# Designing a Nanobody Against Trigger Factor

The target was trigger factor from an unclassified Marinobacter, possibly a single domain of the protein.

Target sequence: MKVKLKDELTITERVAEAKAKAAEQAREIDHIELTQAEILKLAGELNFEPFLQGVSTNIIRKVFNNQKVEMNLLDLRVVYNPEE

Starting nanobody (the binder), numbered sequentially along the chain: EVQLLESGGGLVQAGDSLRLSCAASGRTFSINAVGWFRQAPGKEREFVAAIIFRYSLSYYADSVKGRFTISRDNAKNTVYLQMNSLKPEDTAIYYCAATDSDRASRIGYPEGYDYWGQGTQVTVSS

The two are predicted to dock like this:
């Protein structure tokens, strides 16, 4: 017997959905803010791509050092702001 | 099999803007990522910015973040580097580079890129 649980969307898929929904409403997204959990989830997802492992490592390093992370994903500015 | 041609360099004053272009020709549909590097006299080639095509993911060196923007015009096989608020420290030869390899394991390192342009000079005077 196999039990298959429905996986949660990846961060990239969630950004894509937000982008599509804004476009349906003729709205533009200014930026996307991610929580610490979300930016680390994204880092883990990127780490599965060999050529993106350096990007993943850099995200993790910045989060560990309480530094801001900013990048473009799907042509949107994506930001993690550490708590002060 | 892929040729890259930079353009848009020149002499400007501090605070000015420039837009560099990296036009690709040949088997361009195989390119997975484009990066910009720069080299000042007496220094090693330095990572500036890269765009990864599959995710439209843009990544920047800390020294240029907020001032430079990398973008892609897929219809023209061209990647741009918009450089705003230029400083004398930005003076360098700027190179674009491309990879068609899934194995480009270090986006910020020249060794991850298979094809290189000839470079374009950017000079920022104070």
């Amino acid at each position: 017997m196999k039990v298959k649980l429905k996986d949660e969307l990846t961060i990239t898929e969630r950004v894509a959905e937000a982008k599509a929904k804004a476009a349906e409403q003729a709205r533009e997204i200014d930026h996307i803010e991610l929580t610490q959990a979300e930016i680390l989830k994204l880092a883990g997802e990127l780490n599965f791509e060999p050529f993106l492992q350096g990007v993943s490592t850099n995200i993790i390093r910045k989060v560990f050092n309480n530094q801001k992370v900013e990048m473009n994903l799907l042509d949107l500015r994506v930001v993690y702001n550490p708590e002060e | 099999e892929v040729q890259l041609l930079e353009s848009g360099g020149g002499l400007v004053q501090a605070g000015d803007s420039l837009r560099l272009s990296c036009a690709a020709s040949g088997r361009t549909f195989s390119i997975n990522a484009v990066g910009w590097f720069r080299q000042a006299p007496g220094k090693e080639r330095e990572f500036v910015a890269a765009i990864i095509f599959r995710y439209s993911l843009s990544y920047y060196a800390d020294s240029v973040k907020g001032r430079f923007t990398i973008s892609r015009d897929n219809a023209k096989n061209t990647v741009y580097l918009q450089m705003n608020s230029l400083k004398p420290e930005d003076t360098a030869i700027y190179y674009c580079a491309a990879t068609d390899s899934d194995r480009a394991s270090r986006i910020g390192y020249p060794e991850g890129y298979d094809y290189w342009g000839q470079g374009t000079q950017v000079t920022v005077s104070s």

All structures and effects on binding described here are a prediction model's estimates, presumably sensible but never measured.

## CDR2 and the target's strand

The first step made S56N in the binder's CDR2 and S105P in its CDR3. The variant scored below the starting design, which remained the template, meaning the best design so far. Neither sequence could be placed reliably on the target, so no contacts explained the difference.

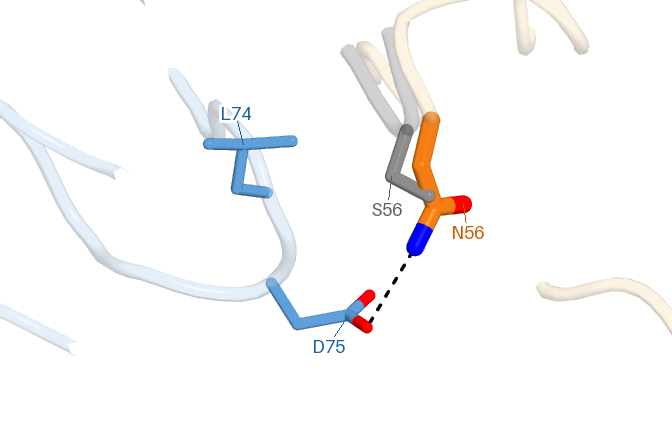
S56N near target Leu74 and Asp75, with the old side chain in gray, the new one in orange and target residues in blue. In every panel, a dashed line is a polar contact in that particular model; the text counts only contacts that most of the models share.

The second step made S56N alone, and it was disfavored by the calculation. Exchanging a hydroxyl for a longer amide left the binder's position uncertain, and the template was unchanged.

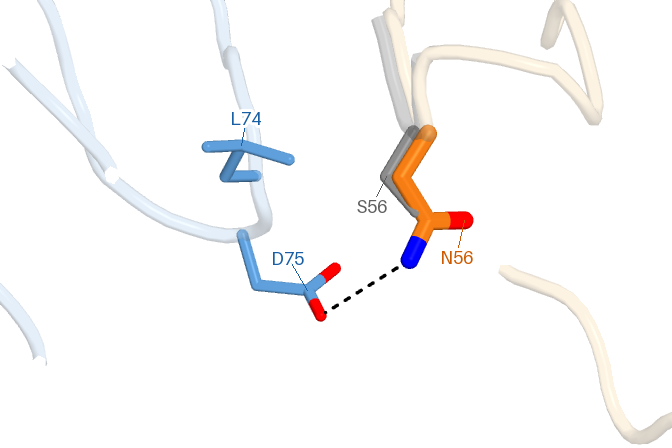
S56N with target Leu74 and Asp75.

Next came Y59W in CDR2 with D102S in CDR3, a pair predicted to improve binding. A credible complex emerged, with binder Trp59 against target Val55, Asn58, Ile59 and Met71, while binder Ser102 only grazed target Pro50. The broad indole ring plausibly suited this largely nonpolar patch between helix and strand, although the loss of the charge at binder position 102 may also have mattered. Both substitutions entered the template.

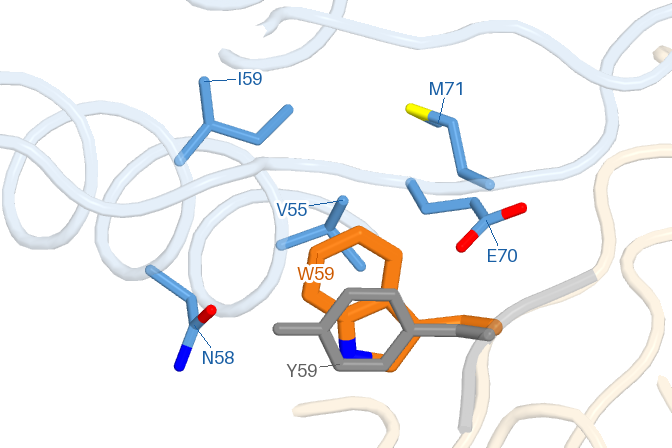
Y59W among target Val55, Asn58, Ile59, Glu70 and Met71.

L57V in CDR2, combined with G112R in CDR3, was inferior by the score. Binder Leu57 had rested on target Leu46, Met71 and Leu73, and binder Gly112 had lain at the edge of target Phe51. The variant had no dependable placement and was dropped. Valine may have been too short for the hydrophobic cluster, or the bulky, charged arginine may have been disruptive.

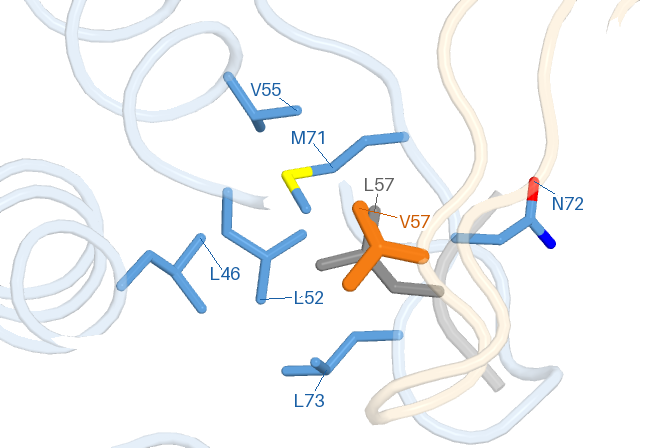
L57V with target Leu46, Leu52, Val55, Met71, Asn72 and Leu73.

With S58L and W59Y, both in CDR2, predicted affinity decreased. Binder Ser58 had formed a backbone-to-backbone hydrogen bond with target Asn72, beside the patch covered by the tryptophan. The model could no longer settle on a complex, and the template stood. The result was consistent with a need for the larger ring, but leucine could equally have crowded the strand.

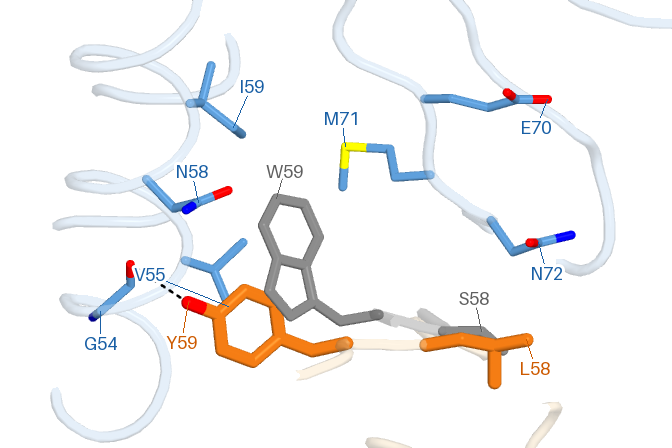
W59Y and S58L with target Val55, Asn58, Ile59, Met71 and Asn72.

## CDR3 and the helical face

The CDR3 substitutions T99E and S105L left the score essentially level, and the template was retained. Binder Glu99 leaned on target Phe51 as threonine had, and binder Leu105, like serine, only brushed target Pro50 and Phe51. The longer side chains apparently found nothing further to engage.

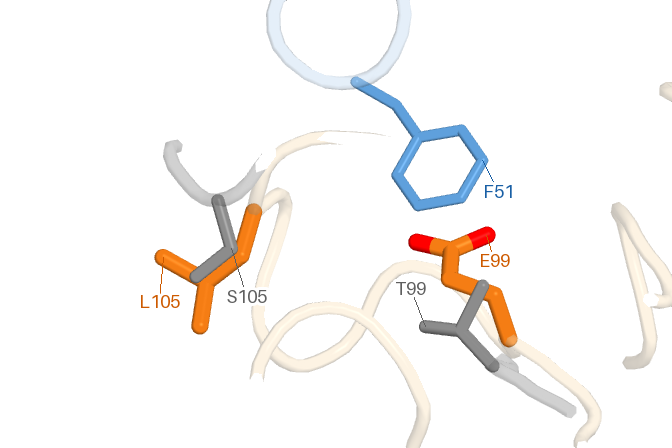
S105L and T99E near target Phe51.

G108D, in CDR3, was favored by the calculation. Glycine had made no lasting contact, whereas binder Asp108 formed a hydrogen bond with target Asn58 and a salt bridge with target Arg61. These residues lie about one helical turn apart, so a single carboxylate could reach both, which probably explained the gain. Elsewhere, binder Trp59 reached target Val69 and framework Lys65 met target Glu70, while a backbone hydrogen bond between binder Ile107 and target Phe51 was lost. Asp108 joined the template.

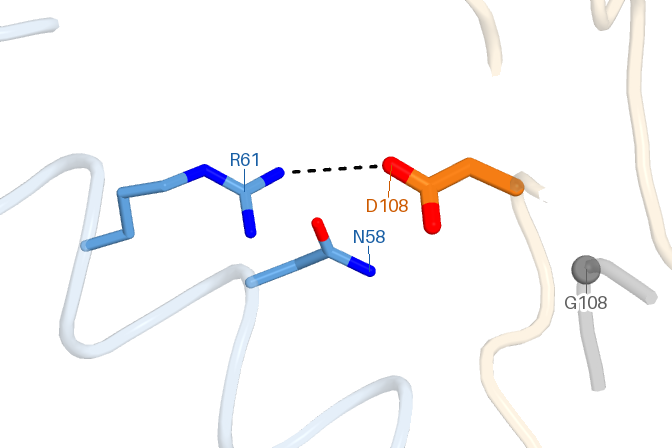
G108D with target Asn58 and Arg61.

At the neighboring CDR3 position, I107G was predicted to impair binding. Isoleucine had lain against target Val55, and glycine traded this contact for a backbone hydrogen bond with target Phe51. Binder Trp59 shifted from target Asn58 and Ile59 toward Phe51 and Leu52, binder Ser58 lost its packing against target Asn72, and binder Asp62 paired with target Arg61. In this template the new contacts apparently did not repay the lost ones, and isoleucine stayed.

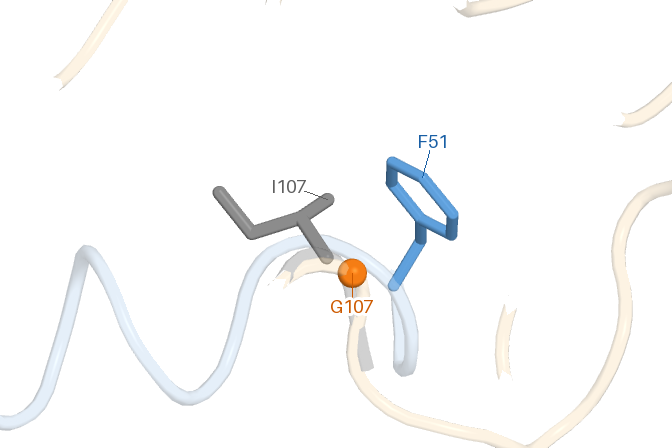
I107G near target Phe51, with the old binder laid onto the new pose.

D108S scored below the template. Serine kept neither the hydrogen bond to target Asn58 nor the salt bridge to target Arg61. The contacts of binder Trp59 with target Val69 and binder Lys65 with target Glu70 also disappeared. A short, neutral hydroxyl thus seemed no substitute for the carboxylate, and Asp108 was kept.

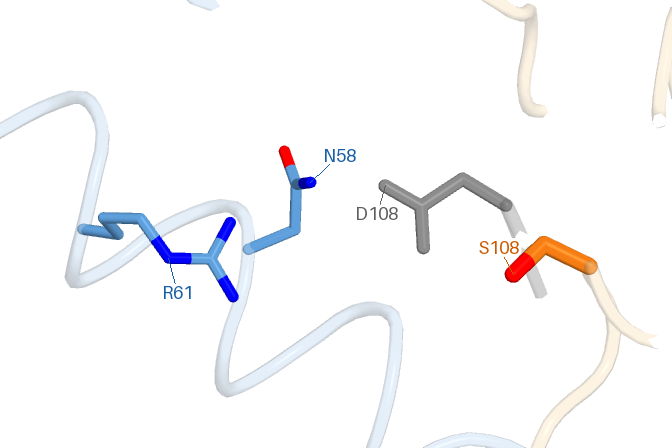
D108S with target Asn58 and Arg61.

The next step combined S56N, S105P and I107G, and predicted affinity fell sharply. Binder Ser56 had only skirted the target, whereas Asn56 hydrogen-bonded to target Asp75 and the backbone of Leu74. However, binder Pro105 lost serine's backbone hydrogen bond to target Gly54, and binder Gly107 again exchanged target Val55 for the Phe51 backbone. Binder Asp62 gained its salt bridge with target Arg61, but binder Asp108 lost its bond to target Asn58, and binder Ser58 its packing on target Asn72. Disturbance of CDR3 may have outweighed the new CDR2 bonds. None of the substitutions was retained.

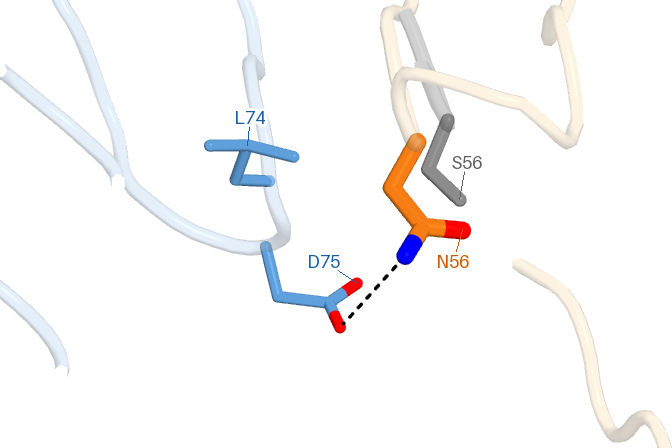
S56N beside target Leu74 and Asp75.

W59M in CDR2 with D108H in CDR3 was far inferior by the score, and the template was kept. Binder Trp59 had covered target Val55, Asn58, Ile59, Lys62, Val69 and Met71, while binder Asp108 had engaged target Asn58 and Arg61. No trustworthy complex remained. Methionine lacks a broad, flat face and histidine lacks a negative charge, so both sites were probably weakened, in unknown proportions.

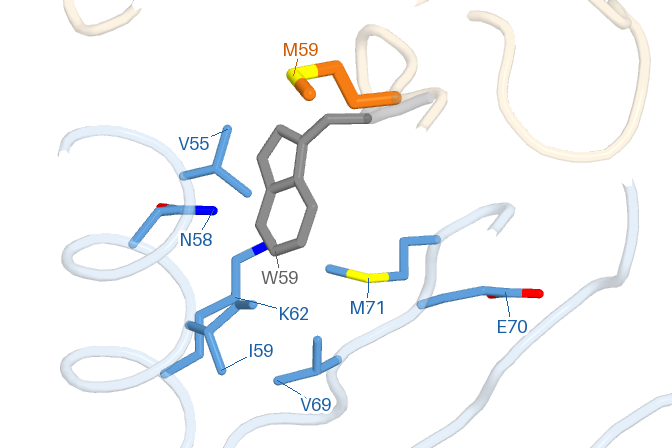
W59M among target Val55, Asn58, Ile59, Lys62, Val69 and Met71.

## Around the target's Glu49 and Asp75 loops

S56N and S105P were then combined with G112D in CDR3, and the variant scored above the template. Binder Asn56 hydrogen-bonded to target Asp75, and binder Tyr55 gained contacts with target Leu46 and Leu73. Binder Pro105 gave up the backbone bond to target Gly54, binder Ser58 lost some contact with target Asn72, and binder Asp112 had no persistent partner.

All three were carried forward. The same pair had fared much worse alongside I107G, so keeping Ile107, adding Asp112, or both made the difference. The contacts revealed no direct role for Asp112.

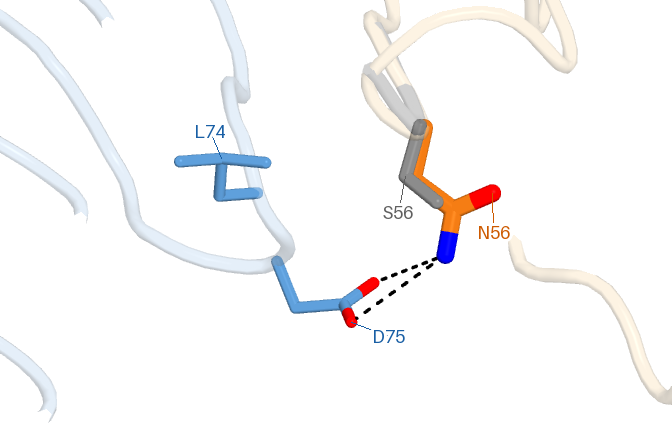
S56N next to target Leu74 and Asp75.

Y55R in CDR2 with S102Q in CDR3 was strongly disfavored by the calculation. Binder Tyr55 had nestled among target Thr12, Leu46, Glu49, Leu52, Leu73 and Leu74, hydrogen-bonding to Glu49 and the Leu74 backbone. Arginine kept the backbone bond and the Thr12 contact and formed a salt bridge with Glu49, but lost the packing against the leucines. Binder Gln102 gained closer contact with target Phe51. The likeliest reading was that an ion pair could not replace an aromatic ring in a leucine-lined pocket, although glutamine's share was not isolated. The template did not change.

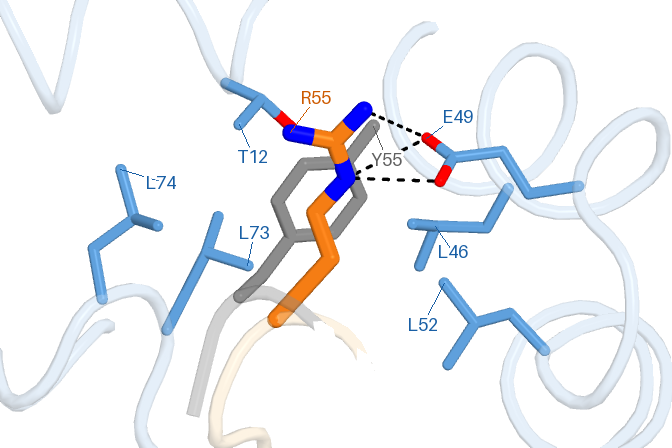
Y55R among target Thr12, Leu46, Glu49, Leu52, Leu73 and Leu74.

The CDR2 substitutions N56V, L57F and S58P were together predicted to impair binding severely. In the template, binder Asn56 bonded to target Asp75, binder Leu57 touched target Val55, Met71 and Leu73, and binder Ser58 paired with the backbone of target Asn72. The variant could not be positioned with confidence and was discarded. Valine has no polar side chain, phenylalanine needs more room, and proline lacks a backbone NH, so any of them could have upset this segment.

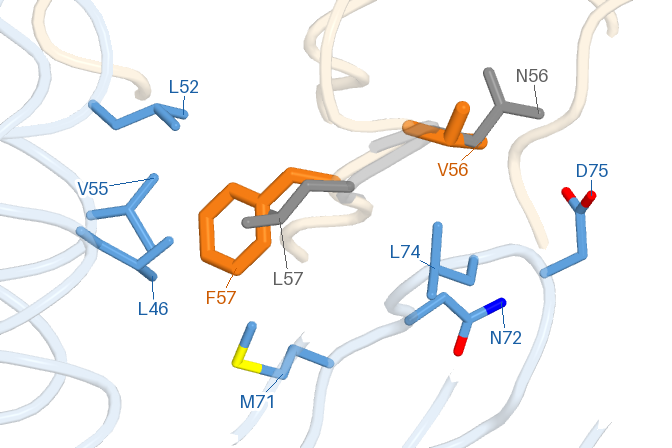
L57F and N56V with target Leu46, Val55, Met71, Leu74 and Asp75, the variant laid onto the earlier design's pose.

I107E, in CDR3, scored far below the template, which was retained. The contact of binder Ile107 with target Val55 gave way to an uncertain binding arrangement. Placing a carboxylate against a nonpolar surface, directly beside binder Asp108, was probably more costly than simply removing the side chain had been.

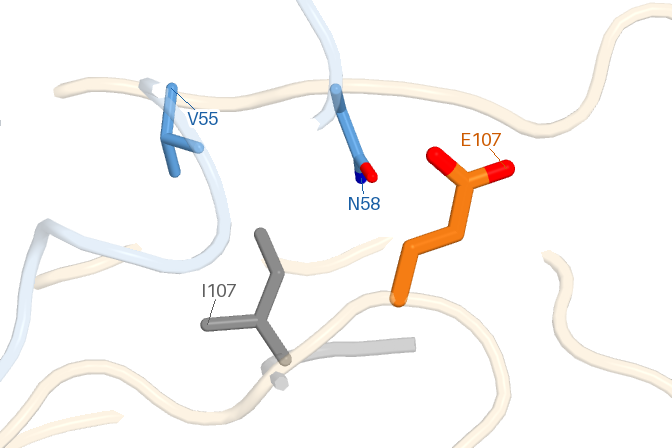
I107E near target Val55 and Asn58, with the variant laid onto the earlier design's pose.

I52L and N56F, both in CDR2, gave a variant inferior by the score, and neither was adopted. Binder residue 52 moved from target Leu52 to target Phe51. Binder Phe56 lay against target Leu74 and Asp75 but lost the hydrogen bond to Asp75. A polar partner may have suited that carboxylate better, though the shift at position 52 could also have contributed.

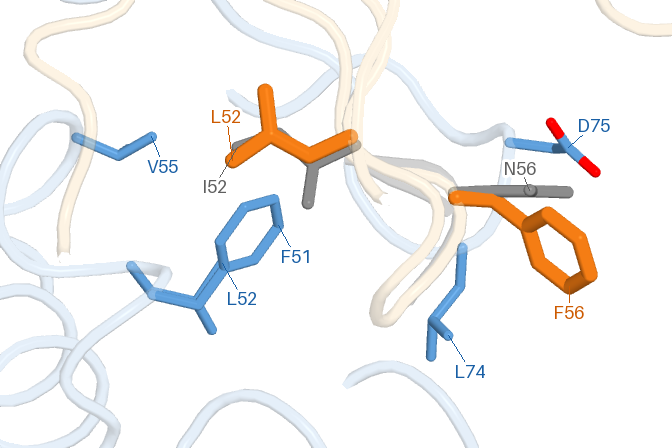
N56F and I52L with target Phe51, Leu52, Val55, Leu74 and Asp75.

## The surface around target Val55 and Phe51

With S58L and W59M in CDR2 and R106S in CDR3, predicted affinity decreased greatly. The model found no reliable complex, and the template stood. Binder Arg106 had only skimmed target Gly54, whereas binder Ser58 had bonded to the target strand and Trp59 had covered the patch around target Val55 and Met71. Suspicion therefore fell mainly on the CDR2 substitutions, neither of which was tested alone.

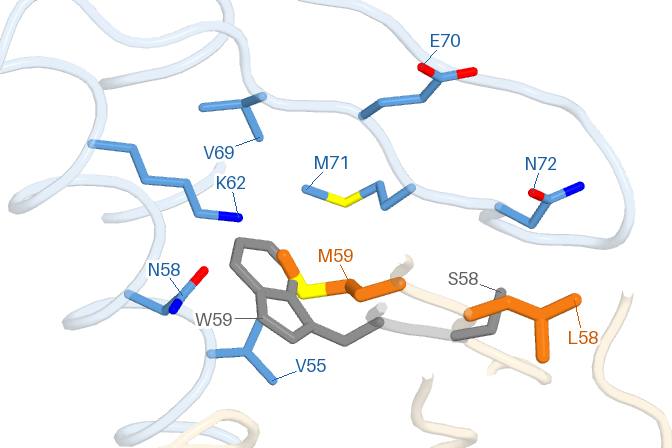
W59M and S58L with target Val55, Asn58, Val69, Met71 and Asn72.

S101Y and I107G, both in CDR3, were superior by the score and entered the template. Binder Tyr101 settled against target Phe51, which serine had scarcely reached, while binder Gly107 made no stable contact. Binder Ser58 gained a hydrogen bond to target Asn72, binder Lys65 a salt bridge to target Glu70, and binder Arg106 closer contact with target Gly54. Contacts were lost between binder Ile52 and target Leu52, binder Leu57 and target Val55, and binder Trp59 and target Asn58.

Since I107G alone had been disfavored in an earlier template, the aromatic contact was a plausible source of the gain. Glycine might also have let the loop accommodate the tyrosine, but no variant separated these effects.

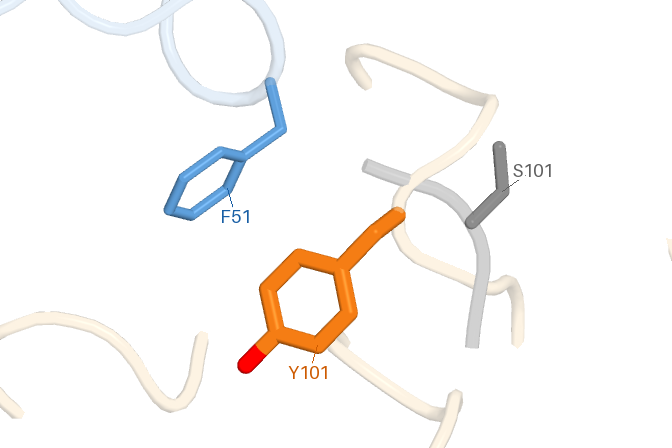
S101Y with target Phe51.

A104Y, in CDR3, was predicted to impair binding substantially and was not kept. Binder Ala104 had already touched target Phe51. Tyrosine added target Pro50, and binder Ile52 regained target Leu52, so the contacts did not explain the decline. One possibility was that another large ring near Phe51 strained the loop.

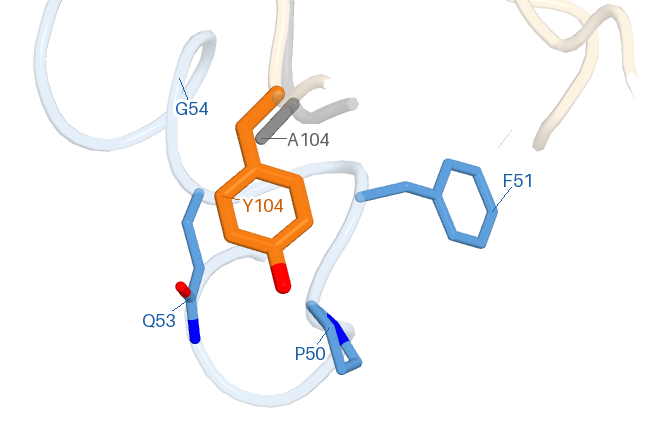
A104Y with target Pro50, Phe51, Gln53 and Gly54.

## What the target wants from a binder

The best design overall carried S56N, Y59W, S101Y, D102S, S105P, I107G, G108D and G112D. It scored far above the starting nanobody, and its interface was predicted with confidence.

Final sequence: EVQLLESGGGLVQAGDSLRLSCAASGRTFSINAVGWFRQAPGKEREFVAAIIFRYNLSWYADSVKGRFTISRDNAKNTVYLQMNSLKPEDTAIYYCAATDYSRAPRGDYPEDYDYWGQGTQVTVSS

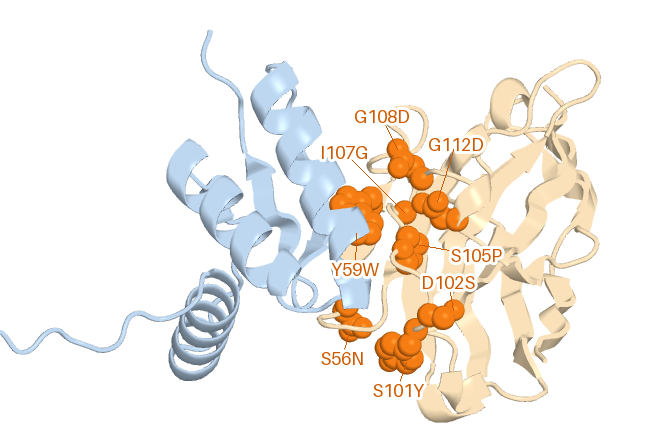
The final complex, with the target in pale blue, the binder in pale orange and side chains that differ from the start as orange spheres.

The predictions favored a hydrophobic core supplied by the binder's CDR2. Tyr55 filled the target's leucine-lined pocket while bonding to Glu49, Leu57 rested on target Leu73, and Trp59 covered target Val55 and Met71. Between these binder residues, small polar side chains were preferred: Asn56 for target Asp75, in a suitable template, and Ser58 for target Asn72. Binder Arg54 and Lys65, never varied, supplied salt bridges to target Glu49 and Glu70.

In CDR3, the calculation favored an aromatic residue at 101 and a small one at 104, both against target Phe51. The clearest single-substitution evidence supported aspartate at 108, which outscored glycine and serine. Its hydrogen bond to target Asn58 persisted in the final model, although the salt bridge to Arg61 was no longer evident. Binder Arg106 also engaged target Gly54 and Asn58. Position 107 accepted isoleucine or, in the design containing Tyr101, glycine.

The predictions argued against glutamate at binder position 107, tyrosine at 104 and removal of the carboxylate at 108. They also disfavored every variant that replaced Tyr55, Leu57, Ser58 or Trp59, although those substitutions always came with others. Added contacts alone did not ensure a better prediction, and a substitution's value could depend on the rest of the binder.